# Reading the interface of a minibinder against a DUF3151 protein

The starting design was a 66-residue minibinder that laid its second helix across the target, a DUF3151 domain-containing protein from Actinomycetota. Every structure and binding effect described here came from computation, not from measurement.

Target sequence: MSNVTFNADGPPNIVLPDPPADLIAALTKALAQPQTHAAVAKVVRQFPEMPLSWATLGELVESQALDDQSKVEAYAYFRIGYHRGLDALRQNGWKGSGYVRWTHPSNTGFLRSLDGLRRMAEAIGENQESIRCADFLQMLDP

Starting binder: SRRRRRELLARLRAAKERFRRAEAAYEREARENGGDDVDTSVALEYHNAQLNFVIEKRFLENYLRQ

The predicted pose of the binder on its target:
């Protein structure tokens, strides 16, 4: 027998699962290495399904210099992290609506990927995609 | 410009301070829990603060090389 709970609180707040402790530790160790890009890329290889991996690599590449190669590379990493985050959202009850807020640390891999995609879309001249990303961020966490 | 340099320096100072606090919090919890049993939210803040500090250092370094 099912119980129907009436809920008038508006769209749900989605909280993604915590990243694995091993991922977080590996990223911390990698960021301390002199060959930081290579060390972080190895962590991404180990956890390619996690938005946090791709967001970290994307932000690292973005910080190097804003030449065309770095912009395109960072754009690609943020694009991947964004799509991994969408997969995770759908697996956790997101149906194209619902809040995904910065105040929940487990959401920040996806949110940083989407925000990075917003920045890099503008940087490579994809202005409509940048606007879409900005609007999406606002919808997720008003 | 001088305004941009001041902005980058202020950001770096804030990033360094956030990183020091997050590192201290992580180390305290690791010490109390015998190593690898640190709460995820504390570990994530340490990672996020470290990354932000690395990035802000690079932003300032890149600006100063221009």
């Amino acid at each position: 027998m099912s119980n129907v709970t009436f809920n008038a609180d508006g769209p749900p707040n989605i909280v993604l699962p915590d990243p694995p402790a091993d991922l977080i530790a590996a990223l911390t160790k990698a960021l301390a290495q002199p060959q930081t890009h290579a060390a972080v890329a190895k962590v991404v290889r180990q956890f390619p399904e996690m938005p946090l991996s791709w967001a970290t690599l994307g932000e690292l590449v973005e910080s190097q210099a804003l030449d065309d190669q770095s912009k395109v590379e960072a754009y690609a990493y943020f694009r991947i992290g964004y799509h991994r985050g969408l997969d995770a959202l759908r697996q956790n009850g997101w149906k194209g609506s619902g809040y995904v807020r910065w105040t929940h640390p487990s959401n920040t891999g996806f949110l940083r990927s989407l925000d990075g995609l917003r920045r890099m879309a503008e940087a490579i001249g994809e202005n409509q995609e940048s606007i879409r990303c900005a609007d999406f961020l606002q919808m997720l966490d008003p | 410009s001088r305004r941009r340099r001041r902005e980058l320096l202020a950001r770096l100072r804030a990033a360094k301070e956030r990183f020091r606090r997050a590192e201290a919090a992580y180390e305290r919890e690791a010490r109390e829990n015998g190593g690898d049993d640190v709460d995820t939210s504390v570990a994530l803040e340490y990672h996020n603060a470290q990354l932000n500090f690395v990035i802000e250092k690079r932003f300032l370094e890149n600006y100063l090389r221009q």

At one end of the interface, binder Thr40, Ala43 and Leu44 covered target Asp18, Pro19, Ile24 and Pro105. In the middle, binder Tyr46, His47, Gln50 and Leu51 met target Leu27, Thr28, Leu31, Thr56 and Glu59, while Asn48 hydrogen-bonded to target Arg112. At the far end, binder Ile55, Arg58, Phe59 and Asn62 gathered around target Ser63.

Each mutant was built on the working design, meaning the best one up to that point, and compared with it. Below, residues belong to the binder unless labelled as the target's.

## 1. Leu44→Phe

Consider Leu44→Phe, which was predicted to weaken binding severely. Leucine had nestled against target Pro19, Ile24 and Pro105, whereas the mutant could not be placed reliably on the target. Both side chains are hydrophobic, so the likely problem was shape, with a broad, rigid ring replacing a smaller branched group.

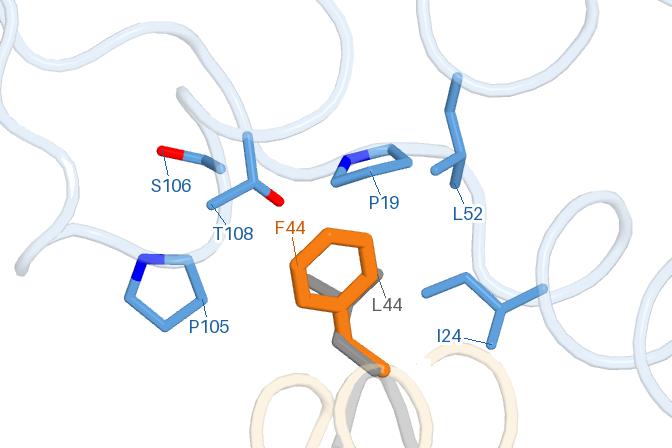
Leu44→Phe overlaid on the earlier pose near target Pro19, Ile24 and Pro105, with the old side chain gray, the new one orange and target residues blue. Here and below, any dashes link polar atoms that lie close in one sampled model; a bond that most other predictions lack is treated as absent in the text.

## 2. Leu51→Phe

Leu51→Phe, when placed in the working design, shifted predicted binding sharply for the worse. Leucine had sat among target Leu31, Thr56 and Glu59, in the middle of the interface. No trustworthy binding mode emerged with phenylalanine, which suggested that this site had little room for a ring.

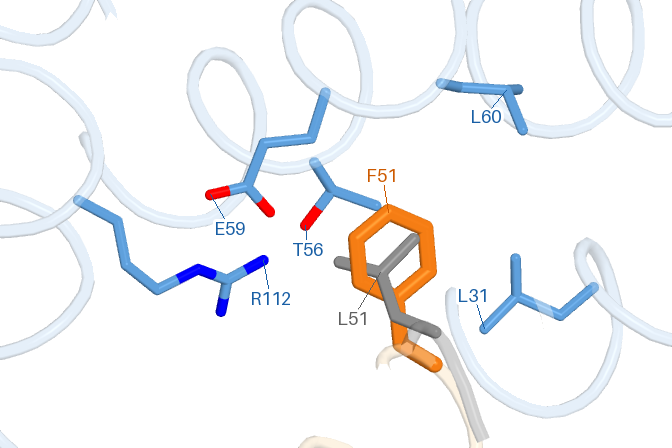
Leu51→Phe beside target Leu31, Thr56 and Glu59.

## 3. Ile55→Leu

In the computational screen, Ile55→Leu left binding essentially unchanged. Isoleucine had touched target Glu59 and Ser63. Leucine kept the glutamate and traded the serine for target Leu60, while Arg58 gained a hydrogen bond to target Ser63. Either aliphatic isomer seemed to serve, and isoleucine stayed.

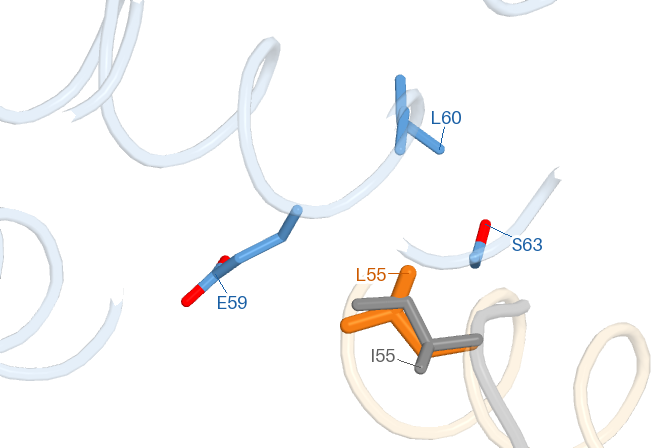
Ile55→Leu with target Glu59, Leu60 and Ser63.

## 4. Asn62→Ser

Asn62→Ser was expected to leave binding about as it was. Asparagine had hydrogen-bonded to the backbone of target Ser63 and Gln64, and the shorter serine made no lasting contact. Those bonds were apparently worth little, perhaps because water can satisfy polar groups at the edge of an interface. The mutation was not kept.

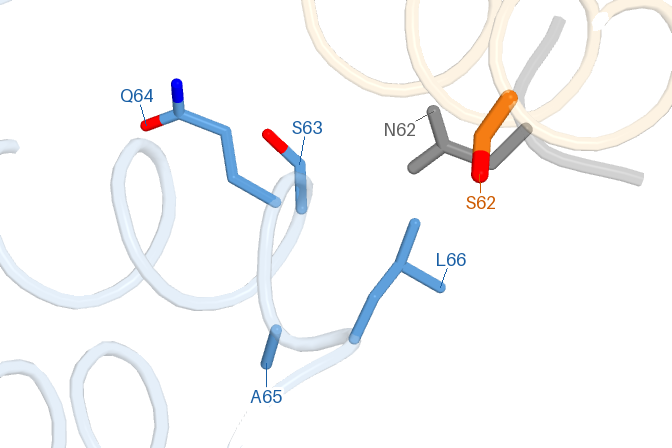
Asn62→Ser near target Ser63, Gln64 and Ala65.

## 5. Leu51→Tyr

With Leu51→Tyr, the modelled interaction was strongly disfavoured. Leucine's fit against target Leu31, Thr56 and Glu59 again gave way to a complex too uncertain to interpret. A hydroxyl could in principle bond to the threonine or glutamate, but tyrosine fared like phenylalanine, pointing to their shared bulk.

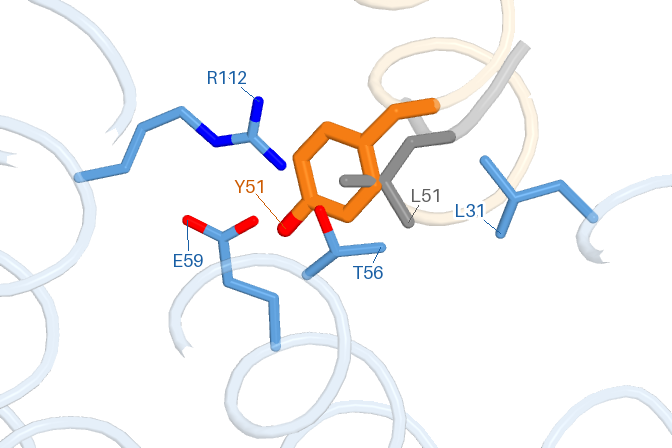
Leu51→Tyr among target Leu31, Thr56, Glu59 and Arg112.

## 6. Ile55→His

For Ile55→His, predicted affinity went down. Histidine still reached target Ser63 but lost target Glu59. Nearby, Phe59 came away from target Ser63 and Arg58 picked up target Gln64. Since leucine had been tolerated here, a flat, polar ring was probably a poorer fit than an aliphatic side chain.

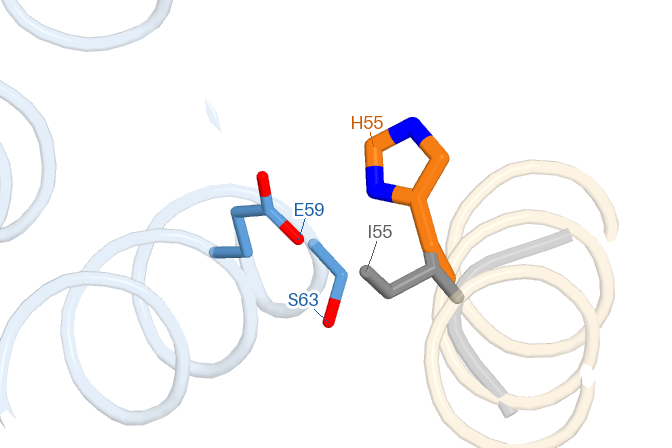
Ile55→His next to target Glu59 and Ser63.

## 7. Asn48→Leu

Asn48→Leu weakened binding in the model. Leucine could not reproduce asparagine's hydrogen bond to target Arg112 and instead lay against target Ile24 and Pro105. The binder also moved: Leu44 gained target Asp18 and Leu51 gained target Leu27 and Leu52, but Thr40, Leu44 and Tyr46 lost target Asp18, Ile24 and Thr28, respectively. The polar bond may have helped hold the helix in register, which extra hydrophobic contact did not make up for.

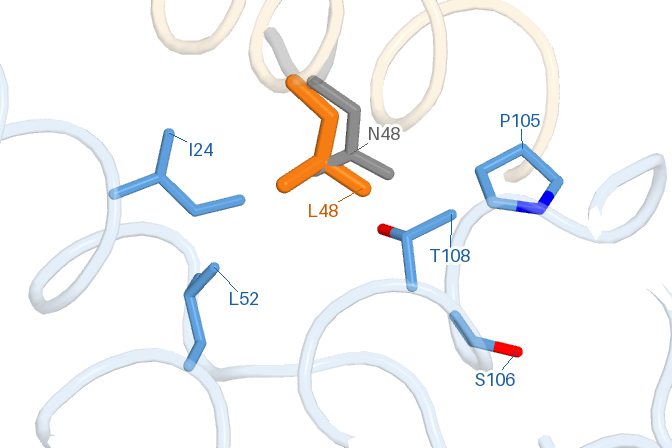
Asn48→Leu near target Ile24, Leu52 and Pro105, with the earlier binder superimposed on the mutant's pose.

## 8. Arg58→Gly

Putting Arg58→Gly into the working design left predicted binding roughly where it was. Arginine had leaned on target Leu60 and Ser63, while glycine only grazed the serine. Removing the whole side chain at no clear cost suggested that arginine contributed little, but it remained for now.

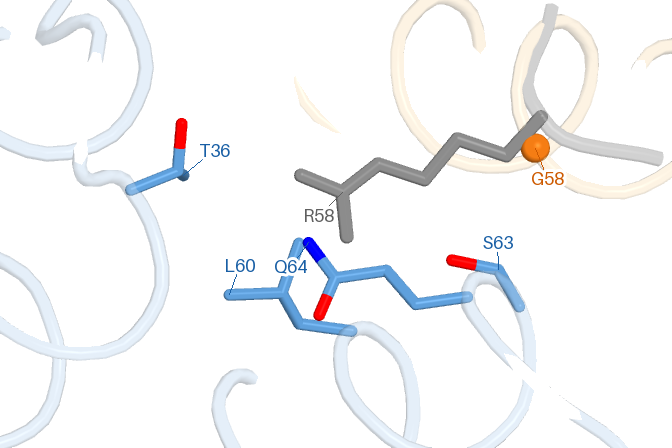
Arg58→Gly with target Leu60, Ser63 and Gln64.

## 9. Arg58→Lys

The calculations showed no real change in binding for Arg58→Lys. Lysine preserved the positive charge and the contact with target Ser63, but let go of target Leu60. Together with the glycine result, this implied that neither the charge nor the leucine contact mattered much. Lysine was not adopted.

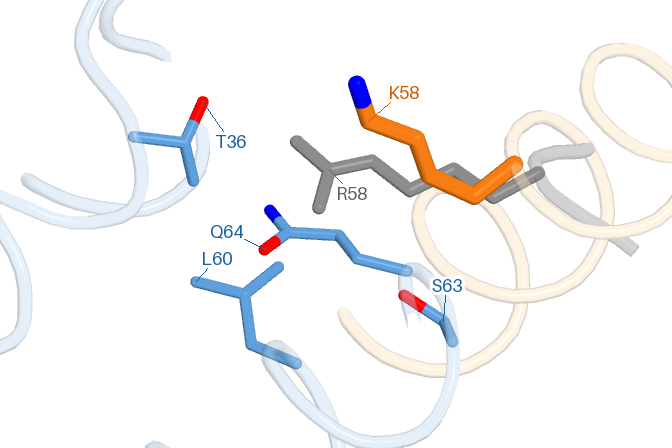
Arg58→Lys with target Leu60, Ser63 and Gln64.

## 10. Arg18→Phe + Leu44→Phe + Tyr46→Arg + Leu51→Phe

Arg18→Phe + Leu44→Phe + Tyr46→Arg + Leu51→Phe was expected to weaken binding greatly, and it gave no dependable docked structure. Arg18, on the first helix, had been clear of the target, while Tyr46 had rested on target Thr28. The phenylalanines at 44 and 51 had each been very damaging alone, so this mutant said little about the other two mutations.

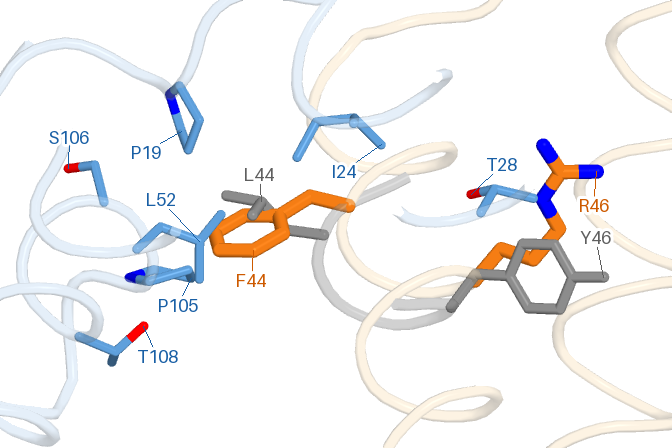
The Leu44→Phe and Tyr46→Arg sites, with target Pro19, Ile24, Thr28 and Pro105.

## 11. Gln50→His

Under Gln50→His, the predicted interaction was disfavoured. Glutamine had lain along target Thr28 and Leu31 and hydrogen-bonded to the threonine's backbone. Histidine touched target Leu31 and Ala32 but lost Thr28 altogether. Either that loss or the awkwardness of a stiff ring against the target helix could have been responsible.

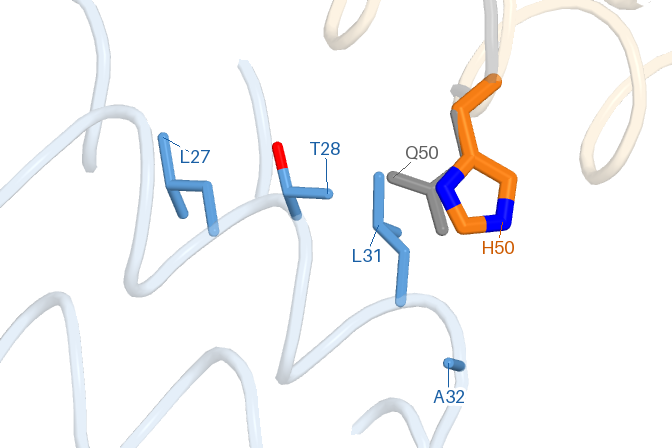
Gln50→His facing target Thr28, Leu31 and Ala32.

## 12. Phe59→Arg

Phe59→Arg raised predicted affinity and became the working design. Phenylalanine had touched target Ser63, yet arginine formed no persistent contact, and the only gain was between Arg58 and target Gln64. The contacts did not really explain the result. A charged side chain may simply have suited this polar edge better than an aromatic one.

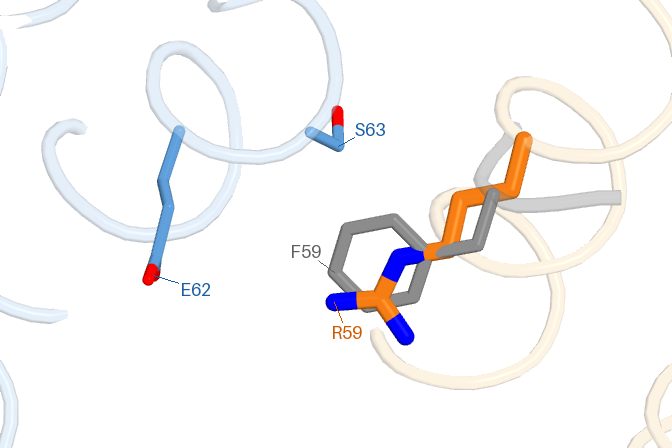
Phe59→Arg near target Glu62 and Ser63.

## 13. Asn62→Gln

Next came Asn62→Gln, which had little effect on modelled binding. In the new working design, asparagine bonded to the backbone of target Ser63. Glutamine, one methylene longer, merely brushed target Ser63, Gln64 and Ala65. As with serine, the bond looked dispensable, and asparagine stayed.

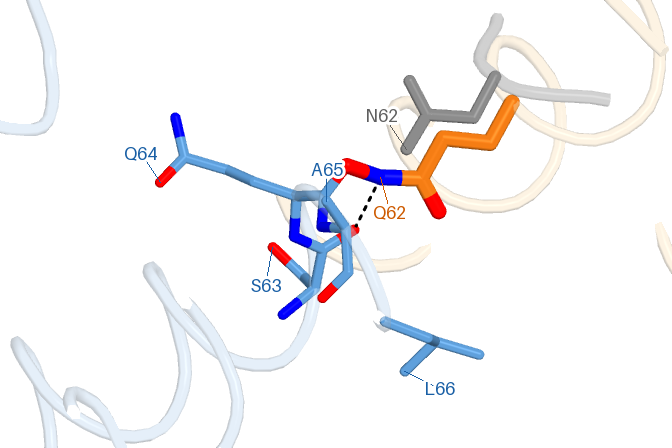
Asn62→Gln alongside target Ser63, Gln64 and Ala65.

## 14. Arg58→Asn

Arg58→Asn, introduced into the working design, shifted predicted binding favourably and was carried forward. Arginine had by then been touching target Leu60 and Gln64. Asparagine sat against target Ser63 and Gln64 and hydrogen-bonded to the serine, although Ile55 lost target Glu59.

A short amide can make such a bond with less flexibility to give up than a long side chain. That would fit the neutral results for glycine and lysine, though both were tested before Arg59 was present.

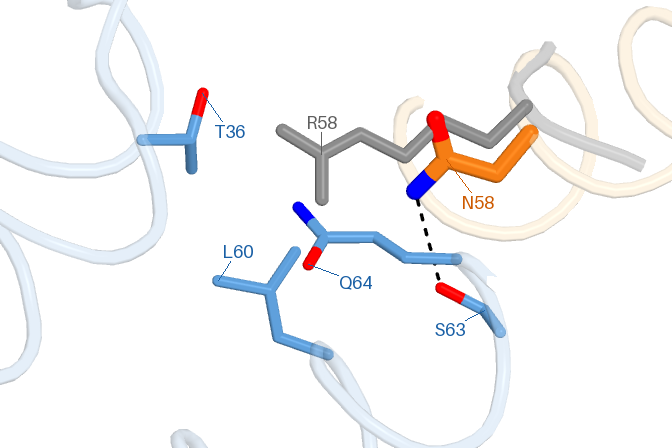
Arg58→Asn with target Leu60, Ser63 and Gln64.

## 15. Asn62→Arg

Asn62→Arg was predicted to leave binding much the same. Arginine kept the bond to the backbone of target Ser63 and extended to target Ala65 and Leu66. Arg65 also bonded to the backbone of target Gln64, while Leu51 lost target Glu59. More contact at this edge brought no clear benefit, so the mutation was dropped.

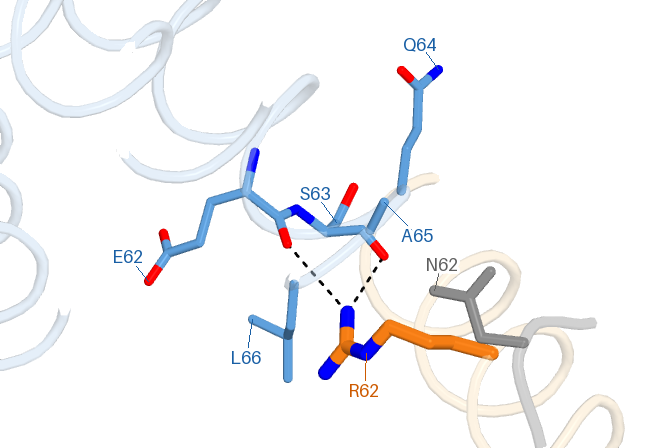
Asn62→Arg beside target Ser63, Gln64, Ala65 and Leu66.

## 16. Leu51→Pro

Leu51→Pro was expected to weaken binding drastically. Proline gave up leucine's site among target Leu31, Thr56 and Glu59 and met target Arg112 instead. The binder settled differently, with Thr40, Ala43 and His47 losing target Asp18, Ile24 and Leu27, respectively. Proline lacks a backbone NH and probably distorted the binding helix, besides being unable to fill leucine's place.

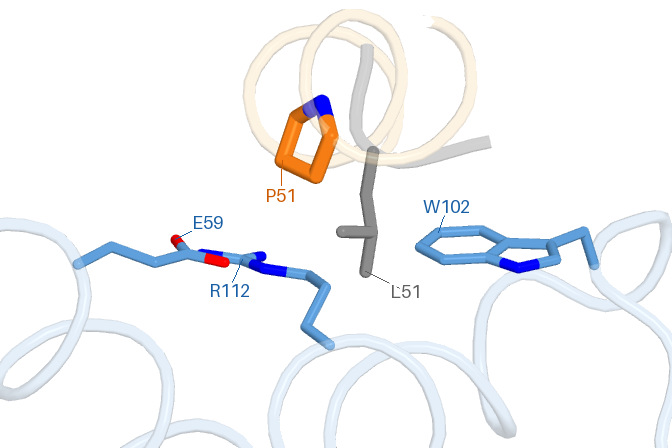
Leu51→Pro with target Glu59, Trp102 and Arg112, the earlier binder superimposed on the mutant's pose.

## 17. Arg5→Glu + Tyr26→Phe + His47→Leu + Gln50→Ala

With Arg5→Glu + Tyr26→Phe + His47→Leu + Gln50→Ala, the modelled interaction was favoured, and all four mutations entered the working design. Positions 5 and 26, on the first helix, did not engage the target before or after.

His47 had touched target Leu27 and hydrogen-bonded to target Thr56, whereas leucine fitted against target Ile24, Leu27 and Leu52, an entirely aliphatic patch. Ala50 gave up glutamine's hold on target Thr28 but kept target Leu31, which Val54 now also reached.

Better hydrophobic matching plausibly outweighed the lost hydrogen bonds, although no mutation was isolated and none can take the credit. The result also hinted that histidine's trouble at position 50 had involved its ring, since alanine lost the same bond.

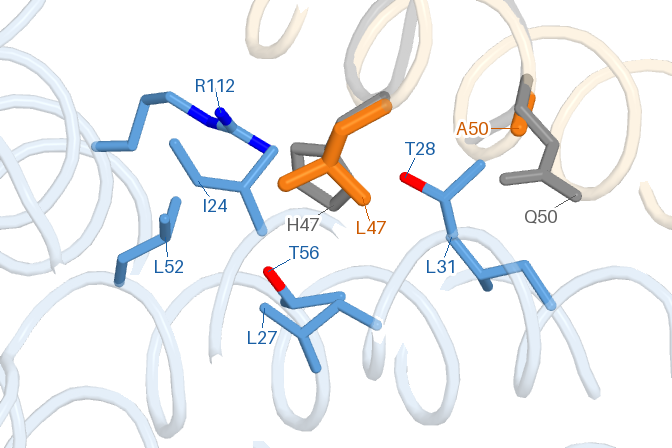
His47→Leu and Gln50→Ala against target Ile24, Leu27, Thr28, Leu31 and Leu52.

## 18. Leu44→Val + Leu47→Ala + Leu51→Phe + Ile55→Ser

For Leu44→Val + Leu47→Ala + Leu51→Phe + Ile55→Ser, predicted affinity fell steeply, and no credible bound arrangement was found. The three leucines had covered the target's hydrophobic surface from Pro19 to Leu31, and Ile55 had touched target Ser63. Smaller side chains may have left gaps, but Leu51→Phe alone had been just as disruptive in the starting design, so their cost could not be separated out.

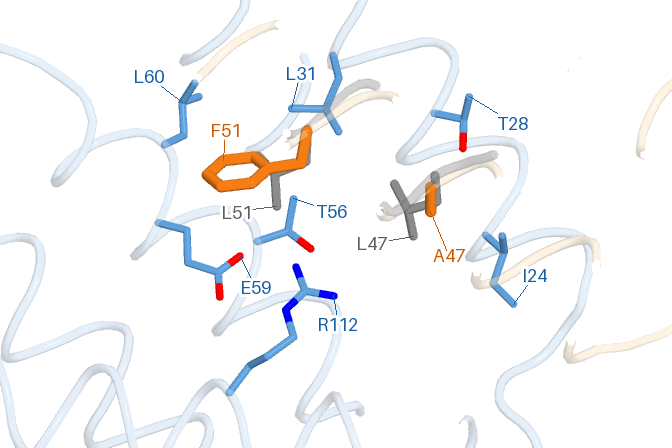
The Leu47→Ala and Leu51→Phe sites, with target Ile24, Leu31, Thr56 and Glu59.

## 19. Asn52→Ser

Asn52→Ser made no appreciable difference to computed binding. Neither side chain held a contact with the target, so this exchange of small polar residues had little to disturb. Asparagine was retained.

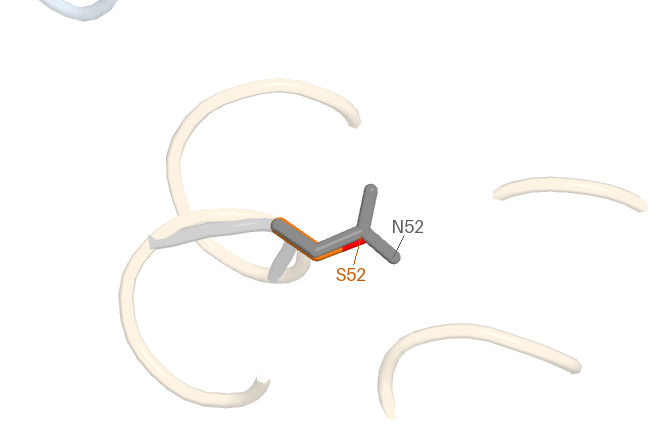
Asn52→Ser, with no target residue near enough to be drawn.

## The final design and what the target wants

The best design overall was mutant 17, carrying Arg5→Glu + Tyr26→Phe + His47→Leu + Gln50→Ala + Arg58→Asn + Phe59→Arg. It was predicted to bind far better than the starting design, and its interface was modelled with confidence.

Final binder: SRRRERELLARLRAAKERFRRAEAAFEREARENGGDDVDTSVALEYLNAALNFVIEKNRLENYLRQ

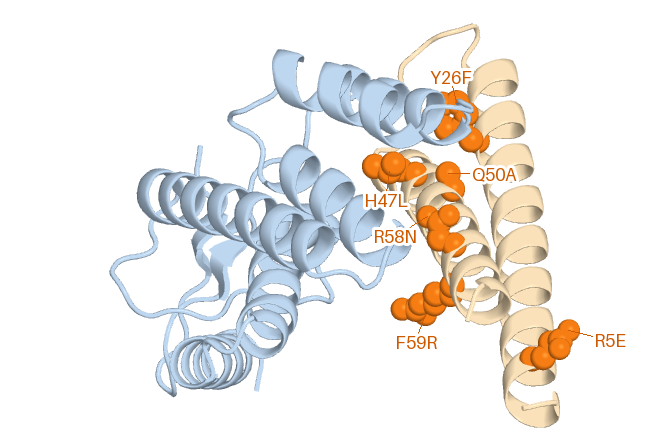
The whole final complex, with the target pale blue, the binder pale orange and side chains that differ from the start as orange spheres.

The predictions favoured an unbroken helix with a stripe of leucines: Leu44 against target Pro19, Ile24 and Pro105, Leu47 against target Ile24, Leu27 and Leu52, and Leu51 against target Leu31, Thr56 and Glu59. Ala50 and Val54 completed the cover over target Leu31, although the support for Leu47 and Ala50 came only from combined mutations. Thr40, Ala43 and Tyr46 bordered this stripe but were never varied alone.

Around that core, the models preferred Asn48 bonding to target Arg112, a short amide at 58 bonding to target Ser63, and isoleucine or leucine at 55. Arginine was preferred over phenylalanine at 59, while positions 52 and 62 tolerated every polar replacement tried.

The predictions argued against phenylalanine at 44, aromatic rings or proline at 51, histidine at 50 or 55, and leucine at 48. Overall, they favoured close-fitting aliphatic side chains in the centre, flanked by a few well-placed polar ones.